Point mutations in a minibinder against a Bacillus PARP-domain protein

A methionine on one of the target's loops is the landmark of this site, with both helices of the starting binder and the loop between them gathered around it. The target is a PARP catalytic domain-containing protein from the Bacillus cereus group, possibly just one domain of it, and the binder is 64 residues long.

Target sequence: MIWNHGTTETKAEHILKNGFMFQSEEHGMWGRGIYLSSKPEDAYNYGNTILQTQILMDNIVSLQYKDIVHIIPELLVDEEAGDPYLETYITKEMGKDAVAITYEDGITHLVVYKPESIPCESITLKNM

Starting binder: MSRLERYLARFEELKQEVLAVLYKYRNKVGPDPEPEVWEQYKAELSAVQKKIREVLAKIAEELQ

Predicted structure:
């Protein structure tokens, strides 16, 4: 499956040369990781330069969006929730490197918690 | 409907509000979000969470 990472042209050049790297202050709704989308048009929300990679699904937890509050009930009450709870659940309890969350519109977001698991040679620039 | 049943129904509604906030921001708060967008997301989420904590306190009170 092809996954799409939206970013800046400068960051894309660095990623194409060096691979995905962990960044300070990489925070997001689902924790610290590399955020990708199943659709390039959705990935443009993160930047005008789209990188693509193919990732095998064997080390990924797949979730439906509506189930998240049952899996991470802390999201309901803890003002610090969101970032660490899903990441901890996926990486510590499930022992997996990534989570794929499918929303009601059918778009899937992939969060990869171990950037080095994405081979640098698998990363390509999407043609405009 | 009893008080407890009303509070439980309210809790279910508030869970849907959390999901609505997460959905609203799902493609705006990935890595390197604009700081203002991140703060808006956290503020909207926190407001619903406060209501949830209040209704859970009322539910706990009813179960005493």
């Amino acid at each position: 499956m092809i996954w799409n990472h939206g970013t800046t042209e400068t960051k894309a050049e660095h990623i194409l040369k060096n691979g995905f790297m962990f960044q300070s202050e990489e925070h997001g709704m689902w924790g610290r990781g590399i955020y990708l989308s199943s659709k390039p048009e959705d990935a443009y929300n993160y930047g005008n330069t789209i990188l693509q990679t193919q990732i095998l699904m064997d080390n990924i937890v797949s979730l439906q969006y509506k189930d998240i509050v049952h899996i991470i009930p802390e999201l309901l009450v803890d003002e610090e929730a969101g970032d660490p709870y899903l990441e901890t659940y996926i990486t510590k309890e499930m022992g997996k490197d990534a989570v794929a969350i499918t929303y009601e519109d059918g778009i899937t977001h992939l969060v990869v918690y171990k950037p080095e698991s994405i081979p640098c040679e698998s990363i390509t620039l999407k043609n405009m | 409907m009893s008080r407890l049943e009303r509070y439980l129904a309210r809790f279910e509604e508030l869970k849907q509000e959390v999901l609505a906030v997460l959905y609203k921001y799902r493609n705006k708060v990935g890595p390197d979000p604009e700081p203002e967008v991140w703060e808006q997301y956290k503020a909207e989420l926190s407001a619903v969470q406060k209501k949830i904590r209040e209704v859970l306190a009322k539910i706990a009170e009813e179960l005493q």

All structures here are models, and every verdict on binding is a prediction drawn from the modeled interface, not a measurement.

The methionine is the target's Met29. To one side of it lie the target's Tyr65, Tyr103 and Asp105, which meet the later part of the binder's first helix. The target's stretch from Leu75 to Glu79 meets the second helix, with Leu76 also touching the first. Each mutant is compared with the parent sequence, meaning the best design up to that point, which at first is the starting binder.

1. Y25L comes out about level with the parent sequence in the prediction. The binder's Tyr25, in the first helix, only grazes the target's Met29, and leucine does the same. Elsewhere, the binder's Ser46 stops resting against the target's Glu79. The aromatic ring and hydroxyl seem to add little at this fringe position, and the mutation is not kept.

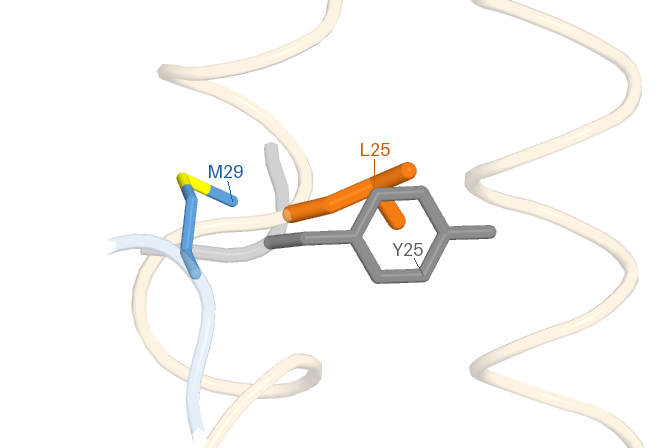
Y25L beside the target's Met29, with the old side chain in gray, the new one in orange and target residues in blue. Each close-up shows one of several predicted models, with close polar atoms joined by dashes; the text counts only contacts that most of the models share.

2. F11R is neither favored nor disfavored by the calculation. Phe11, early in the binder's first helix, lies against the target's Leu76, whereas arginine finds no lasting partner. The binder's Leu22 also loses the target's Trp30, and its Arg26 loses contacts with Tyr46 and His109, while its Asp32 gains a hydrogen bond to the backbone of the target's His27. Giving up a hydrophobic contact at no evident cost suggests that Phe11 is peripheral. The parent sequence stays.

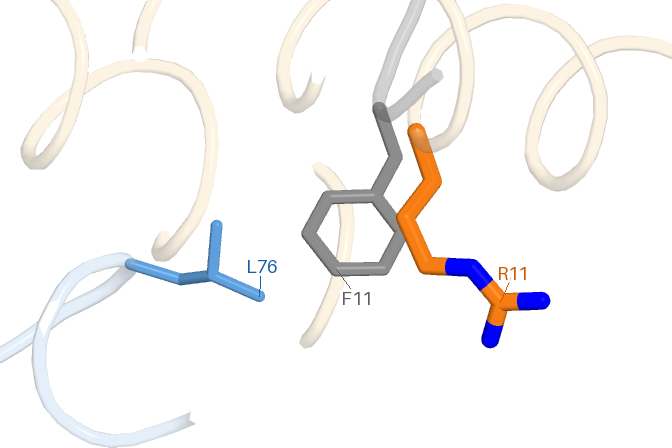
F11R, shown with the target's Leu76.

3. N27F comes out behind in the prediction. Asn27, in the binder's loop, hydrogen-bonds to the target's Asp42 and touches Asn45. Phenylalanine lies against the target's Asp42, Ile107 and His109 and makes a backbone hydrogen bond with Tyr46, but its ring cannot replace the bond to Asp42. The binder's Arg26 stops leaning on His109, and its Asp32 trades a salt bridge with the target's Lys11 for a bond to the His27 backbone. A bulky nonpolar ring beside a carboxylate may simply be a poor fit, however much surface it touches. Asn27 is retained.

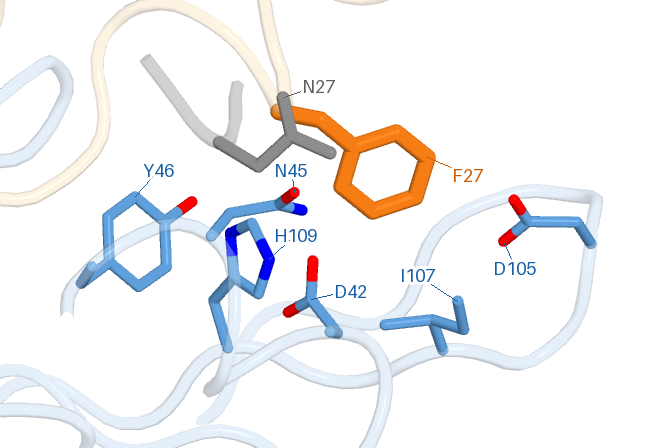
N27F among the target's Asp42, Asn45, Tyr46, Asp105, Ile107 and His109.

4. L56F leaves the prediction essentially unchanged. Leu56, in the binder's second helix, only just reaches the target's Val77, and the larger phenylalanine makes proper contact with it. That is a reasonable hydrophobic pairing, but it is probably too near the edge of the interface to matter, and it is not carried forward.

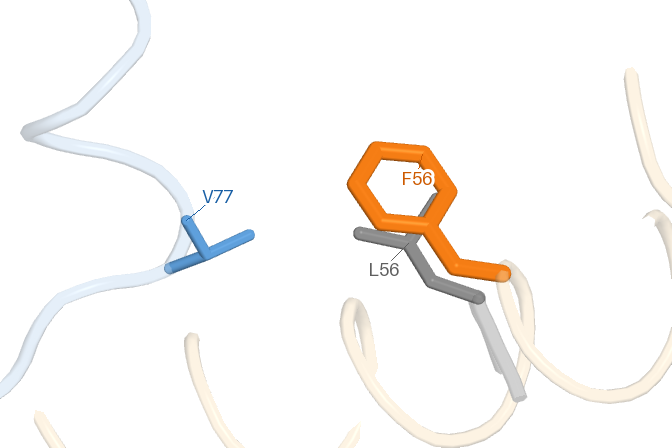
L56F next to the target's Val77.

5. With K28D, the calculation shows no real preference. The binder's loop residue Lys28 brushes the target's Tyr46, while aspartate has no consistent contact with the target. The neighboring Asn27 loses its hydrogen bond to the target's Asp42. Since even reversing the charge makes little difference, a positive charge here does not appear necessary in this background. The parent sequence keeps its lysine.

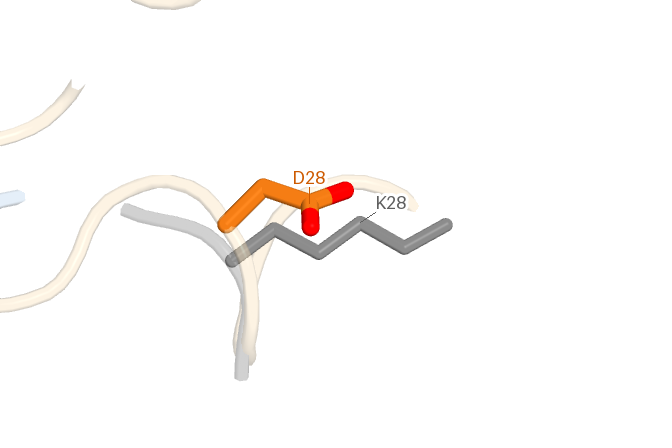
K28D, with no target residue near enough to be drawn.

6. A20F ties with the parent sequence in the prediction. Ala20, in the binder's first helix, is at the limit of contact with the target's Tyr65. One might imagine the two aromatic rings stacking, but phenylalanine does not settle against any target residue. It presumably points away from the interface, and alanine stays.

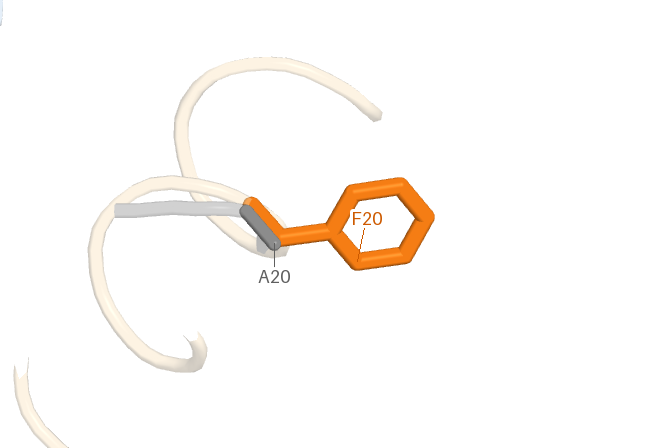
A20F, where no target residue lies within drawing range.

7. F11E also comes out roughly even. Like arginine before it, glutamate gives up the contact between the binder's position 11 and the target's Leu76 and forms nothing stable in its place. The binder's Leu22 again loses the target's Trp30, and its Asp32 exchanges the Lys11 salt bridge for a bond to the target's His27 backbone. With either charge tolerated, the predicted binding seems to depend little on this side chain. Phe11 remains.

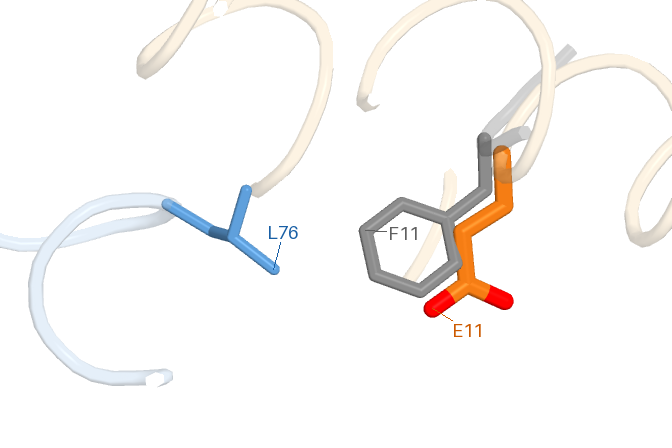
F11E, shown with the target's Leu76.

8. R26D is disfavored by the calculation. Arg26, at the end of the binder's first helix, lies against the target's Tyr103 and His109, makes backbone hydrogen bonds with Tyr46 and His109, and forms a salt bridge with Asp105. Aspartate instead touches the target's Met29 and hydrogen-bonds to Trp30 and Tyr103. The binder's Leu22 loses Trp30, and its Asp32 loses the salt bridge to the target's Lys11. The likely problem is that a short, negative side chain can neither pair with Asp105 nor cover the Tyr103 ring, and the new hydrogen bonds do not make up for that. The mutation is dropped.

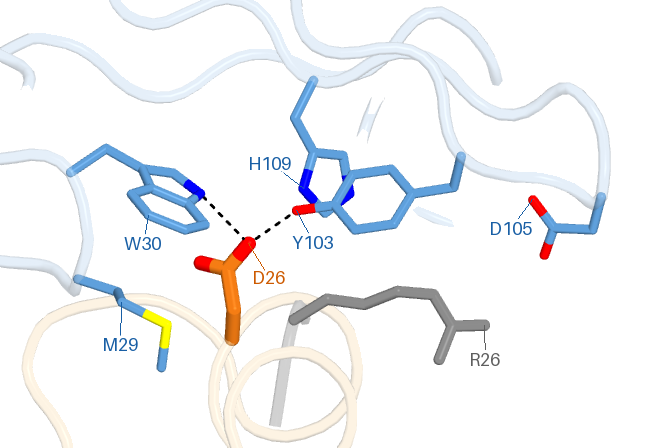
R26D with the target's Met29, Trp30, Tyr103, Asp105 and His109.

9. G30A makes no appreciable difference to the prediction. Gly30, in the binder's loop, passes close to the target's His27, Gly28, Tyr35 and Tyr46, and the added methyl group makes firmer contact with Gly28 and Tyr35. The binder's Asn27 gains a hydrogen bond to the target's Tyr46 as Arg26 loses one, and Leu22 comes off Trp30. There is apparently room for a methyl, but the gains and losses may cancel, and glycine stays.

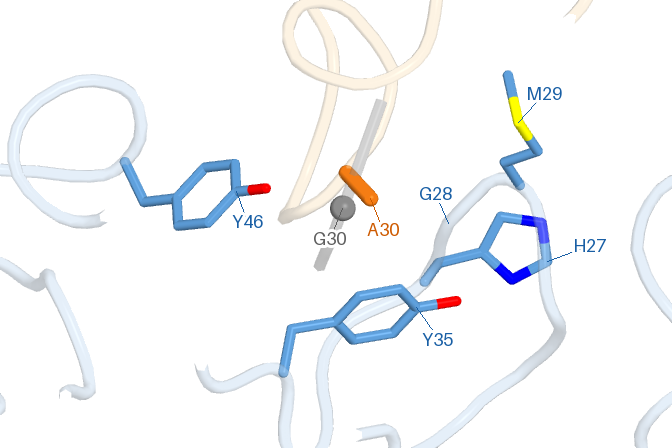
G30A near the target's His27, Gly28, Met29, Tyr35 and Tyr46.

10. For P31S, the calculation again returns a draw. The binder's loop residue Pro31 rests on the target's Tyr35. Serine keeps that contact and adds hydrogen bonds to the target's Ser24 and the backbone of its Gly33, while the binder's Leu22 and Trp38 lose the target's Trp30 and Asp83, respectively. New hydrogen bonds need not pay off, perhaps because these groups could bond to water anyway and serine lacks proline's rigidity. The parent sequence is unchanged.

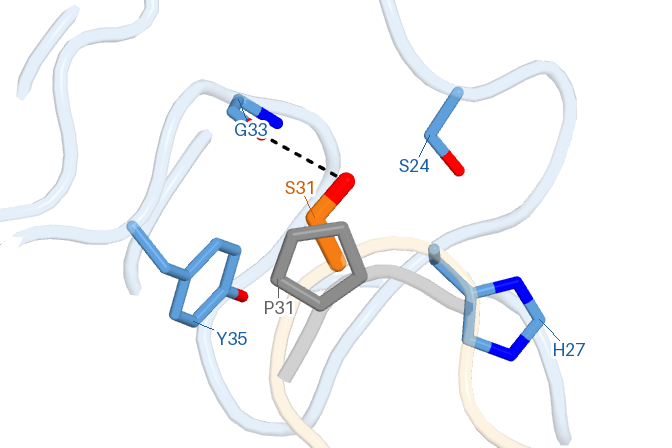
P31S with the target's Ser24, His27, Gly33 and Tyr35.

11. S46T finishes on a par with the parent sequence. Ser46, in the binder's second helix, both touches and hydrogen-bonds to the target's Glu79. Threonine keeps the contact but not the bond, despite having a hydroxyl of its own, and the salt bridge from the binder's Asp32 to the target's Lys11 also goes. Neither interaction looks essential to the predicted binding. Serine is kept.

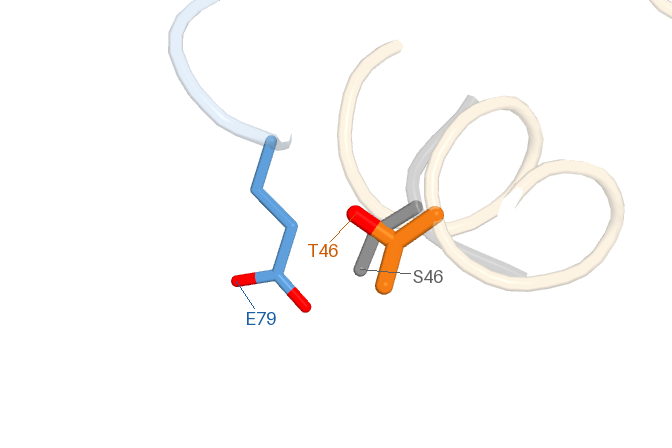
S46T beside the target's Glu79.

12. Y41F is predicted to do about as well as the parent sequence. Tyr41, in the binder's second helix, sets its ring against the target's Met29, and phenylalanine does likewise. Elsewhere, the binder's Trp38 loses touch with the target's Asp83. Aromatic rings are good partners for methionine, and the hydroxyl seems dispensable here. With nothing gained, tyrosine stays.

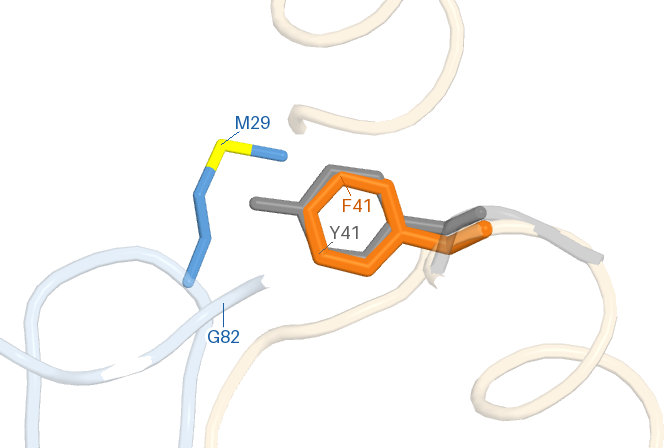
Y41F with the target's Met29 and Gly82.

13. L19I is favored by the calculation. Leu19, in the binder's first helix, sits against the target's Tyr65 and Val69 and has a backbone hydrogen bond with Tyr65. Isoleucine loses that bond but keeps both side-chain contacts and also reaches Lys66. The binder's Tyr23 picks up the target's Glu104 and its Asp32 bonds to the His27 backbone, while its Arg26 loses contacts with Tyr46 and His109 and its Asn27 loses the bond to Asp42. Leucine and isoleucine are the same size, so shape is the plausible cause: branching closer to the backbone may fit this target helix better. This mutant becomes the parent sequence.

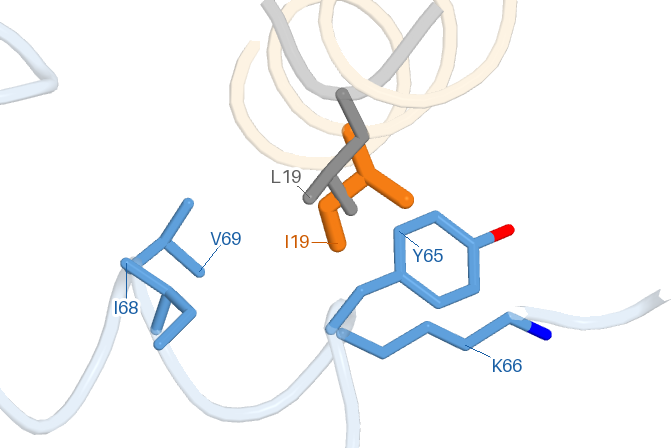
L19I against the target's Tyr65, Lys66, Ile68 and Val69.

14. L22A falls behind the new parent sequence in the prediction. In that parent, Leu22 of the binder's first helix reaches the target's Trp30 and Leu75. Alanine reaches neither, touching Met29 and Tyr65 instead. The helix seems to resettle: the binder's Val18 meets the target's Leu75, its Ile19 and Tyr23 make backbone hydrogen bonds with Tyr65, and Ile19 loses Lys66. A methyl group probably leaves this hydrophobic space underfilled, so leucine is retained.

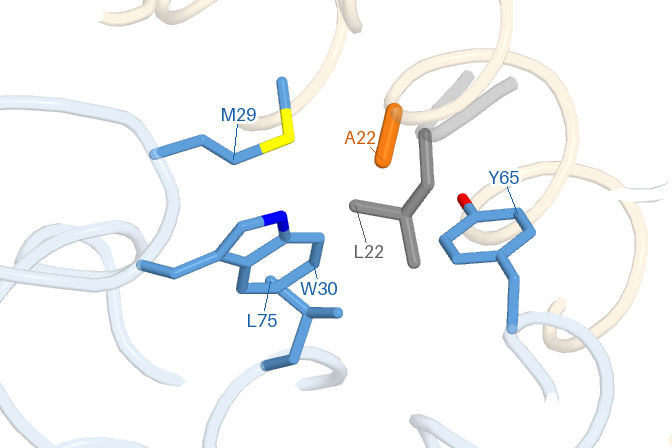
L22A amid the target's Met29, Trp30, Tyr65 and Leu75.

15. W38K comes out neither ahead nor behind. Trp38, in the binder's second helix, lies against the target's Gly28 and Asp83, whereas lysine merely skims His27. The binder's Pro31 and Asp32 lose the target's Glu26, and Pro31 also loses Tyr46. In return, the binder's Arg26, Asn27 and Asp32 recover contacts with the target's Tyr46, Asn45 and Lys11, respectively. That compensation may be why losing so large a ring costs little. The mutation is not adopted.

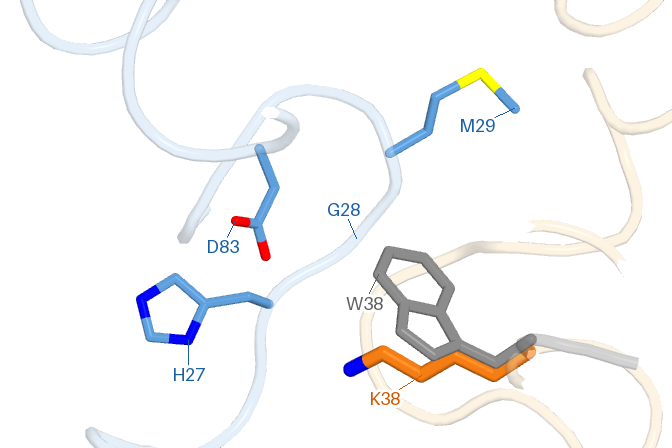
W38K near the target's His27, Gly28, Met29 and Asp83.

16. R26H comes out ahead in the prediction. In the parent sequence, the binder's Arg26 rests on the target's Tyr103 and forms a salt bridge with Asp105. Histidine keeps the Tyr103 contact and meets Asp105 through a hydrogen bond. The binder's Tyr23 now touches Asp105 as well, and its Trp38 reaches the target's Met29. Taken with R26D, this suggests that the position needs a side chain able to lie against Tyr103 and donate a hydrogen bond to Asp105, with no need for a full positive charge. The compact ring may do that more neatly than a long, flexible arginine. The parent sequence now carries L19I+R26H.

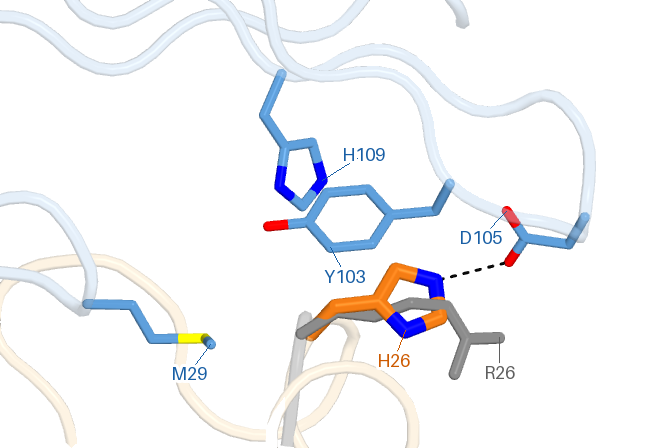
R26H with the target's Met29, Tyr103, Asp105 and His109.

17. The calculation disfavors K28A. Neither lysine nor alanine at this position in the binder's loop holds a contact with the target. The binder's Val29 gains a backbone-to-backbone hydrogen bond with the target's Met29, while its Trp38 loses that methionine. These contacts do not readily explain the result. An effect on loop shape is possible, but aspartate was tolerated here in an earlier background, so the charge alone is an unconvincing reason. Lysine stays.

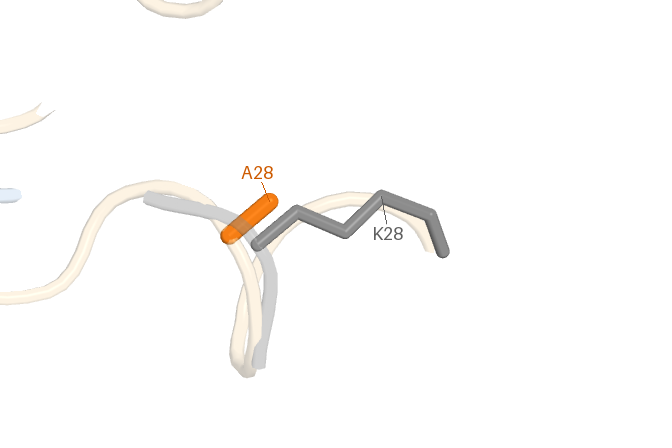
K28A, with no target residue close enough to appear.

18. Q49Y comes out far behind in the prediction. Gln49, in the binder's second helix, hydrogen-bonds to the backbone of the target's Leu75 and Asp78 while lying against Leu76, Val77 and Glu79. Tyrosine touches only Leu75 and Leu76 and makes neither bond. The binder's Val18 shifts from the target's Leu76 to Val69, its Trp38 loses Met29, and its Ser46 loses the bond to Glu79. Glutamine's slim amide can both donate and accept hydrogen bonds, and it probably anchors this stretch of backbone in a way a bulky ring cannot. The mutation is discarded.

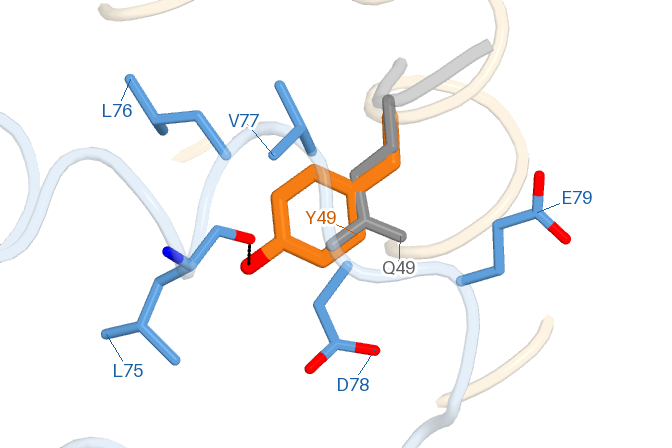
Q49Y beside the target's Leu75, Leu76, Val77, Asp78 and Glu79.

The best design overall is L19I+R26H. It comes out far ahead of the starting binder in the prediction, and its interface is modeled with confidence.

Final binder: MSRLERYLARFEELKQEVIAVLYKYHNKVGPDPEPEVWEQYKAELSAVQKKIREVLAKIAEELQ

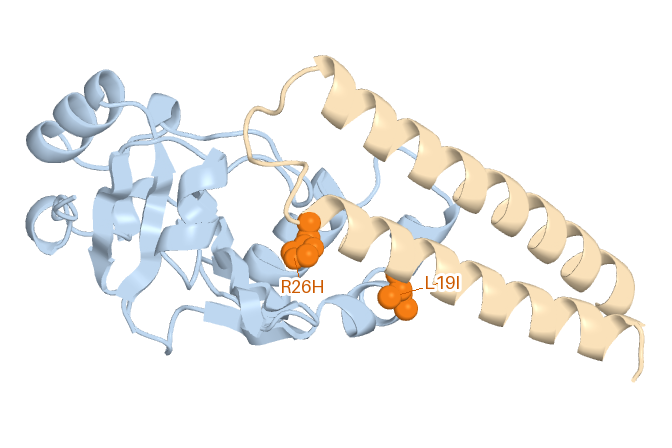
The final complex, with the target in pale blue, the binder in pale orange and the side chains that differ from the start as orange spheres.

For this target, the predictions favor a binder with well-fitted hydrophobic side chains on the first helix: isoleucine at 19 against the target's Tyr65, Lys66 and Val69, and leucine at 22 by Met29 and Trp30. They also favor precisely placed polar groups: histidine at 26 for the target's Tyr103 and Asp105, and glutamine at 49 for the backbone of Leu75 and Asp78. Either tyrosine or phenylalanine serves at binder position 41 against Met29. The binder's Val18, Tyr23, Ile52 and Arg53 also contact the target in the final model, but their importance is untested.

The calculation disfavors tyrosine at binder position 49 most strongly, and also aspartate at 26, phenylalanine at 27, alanine at 22 and, for unclear reasons, alanine at 28. The substitutions tried at 11, 20, 25, 30, 31, 38, 46 and 56 are tolerated without predicted benefit, so the models give more reason to refine the fit of the central side chains than to add bulk or hydrogen bonds around them.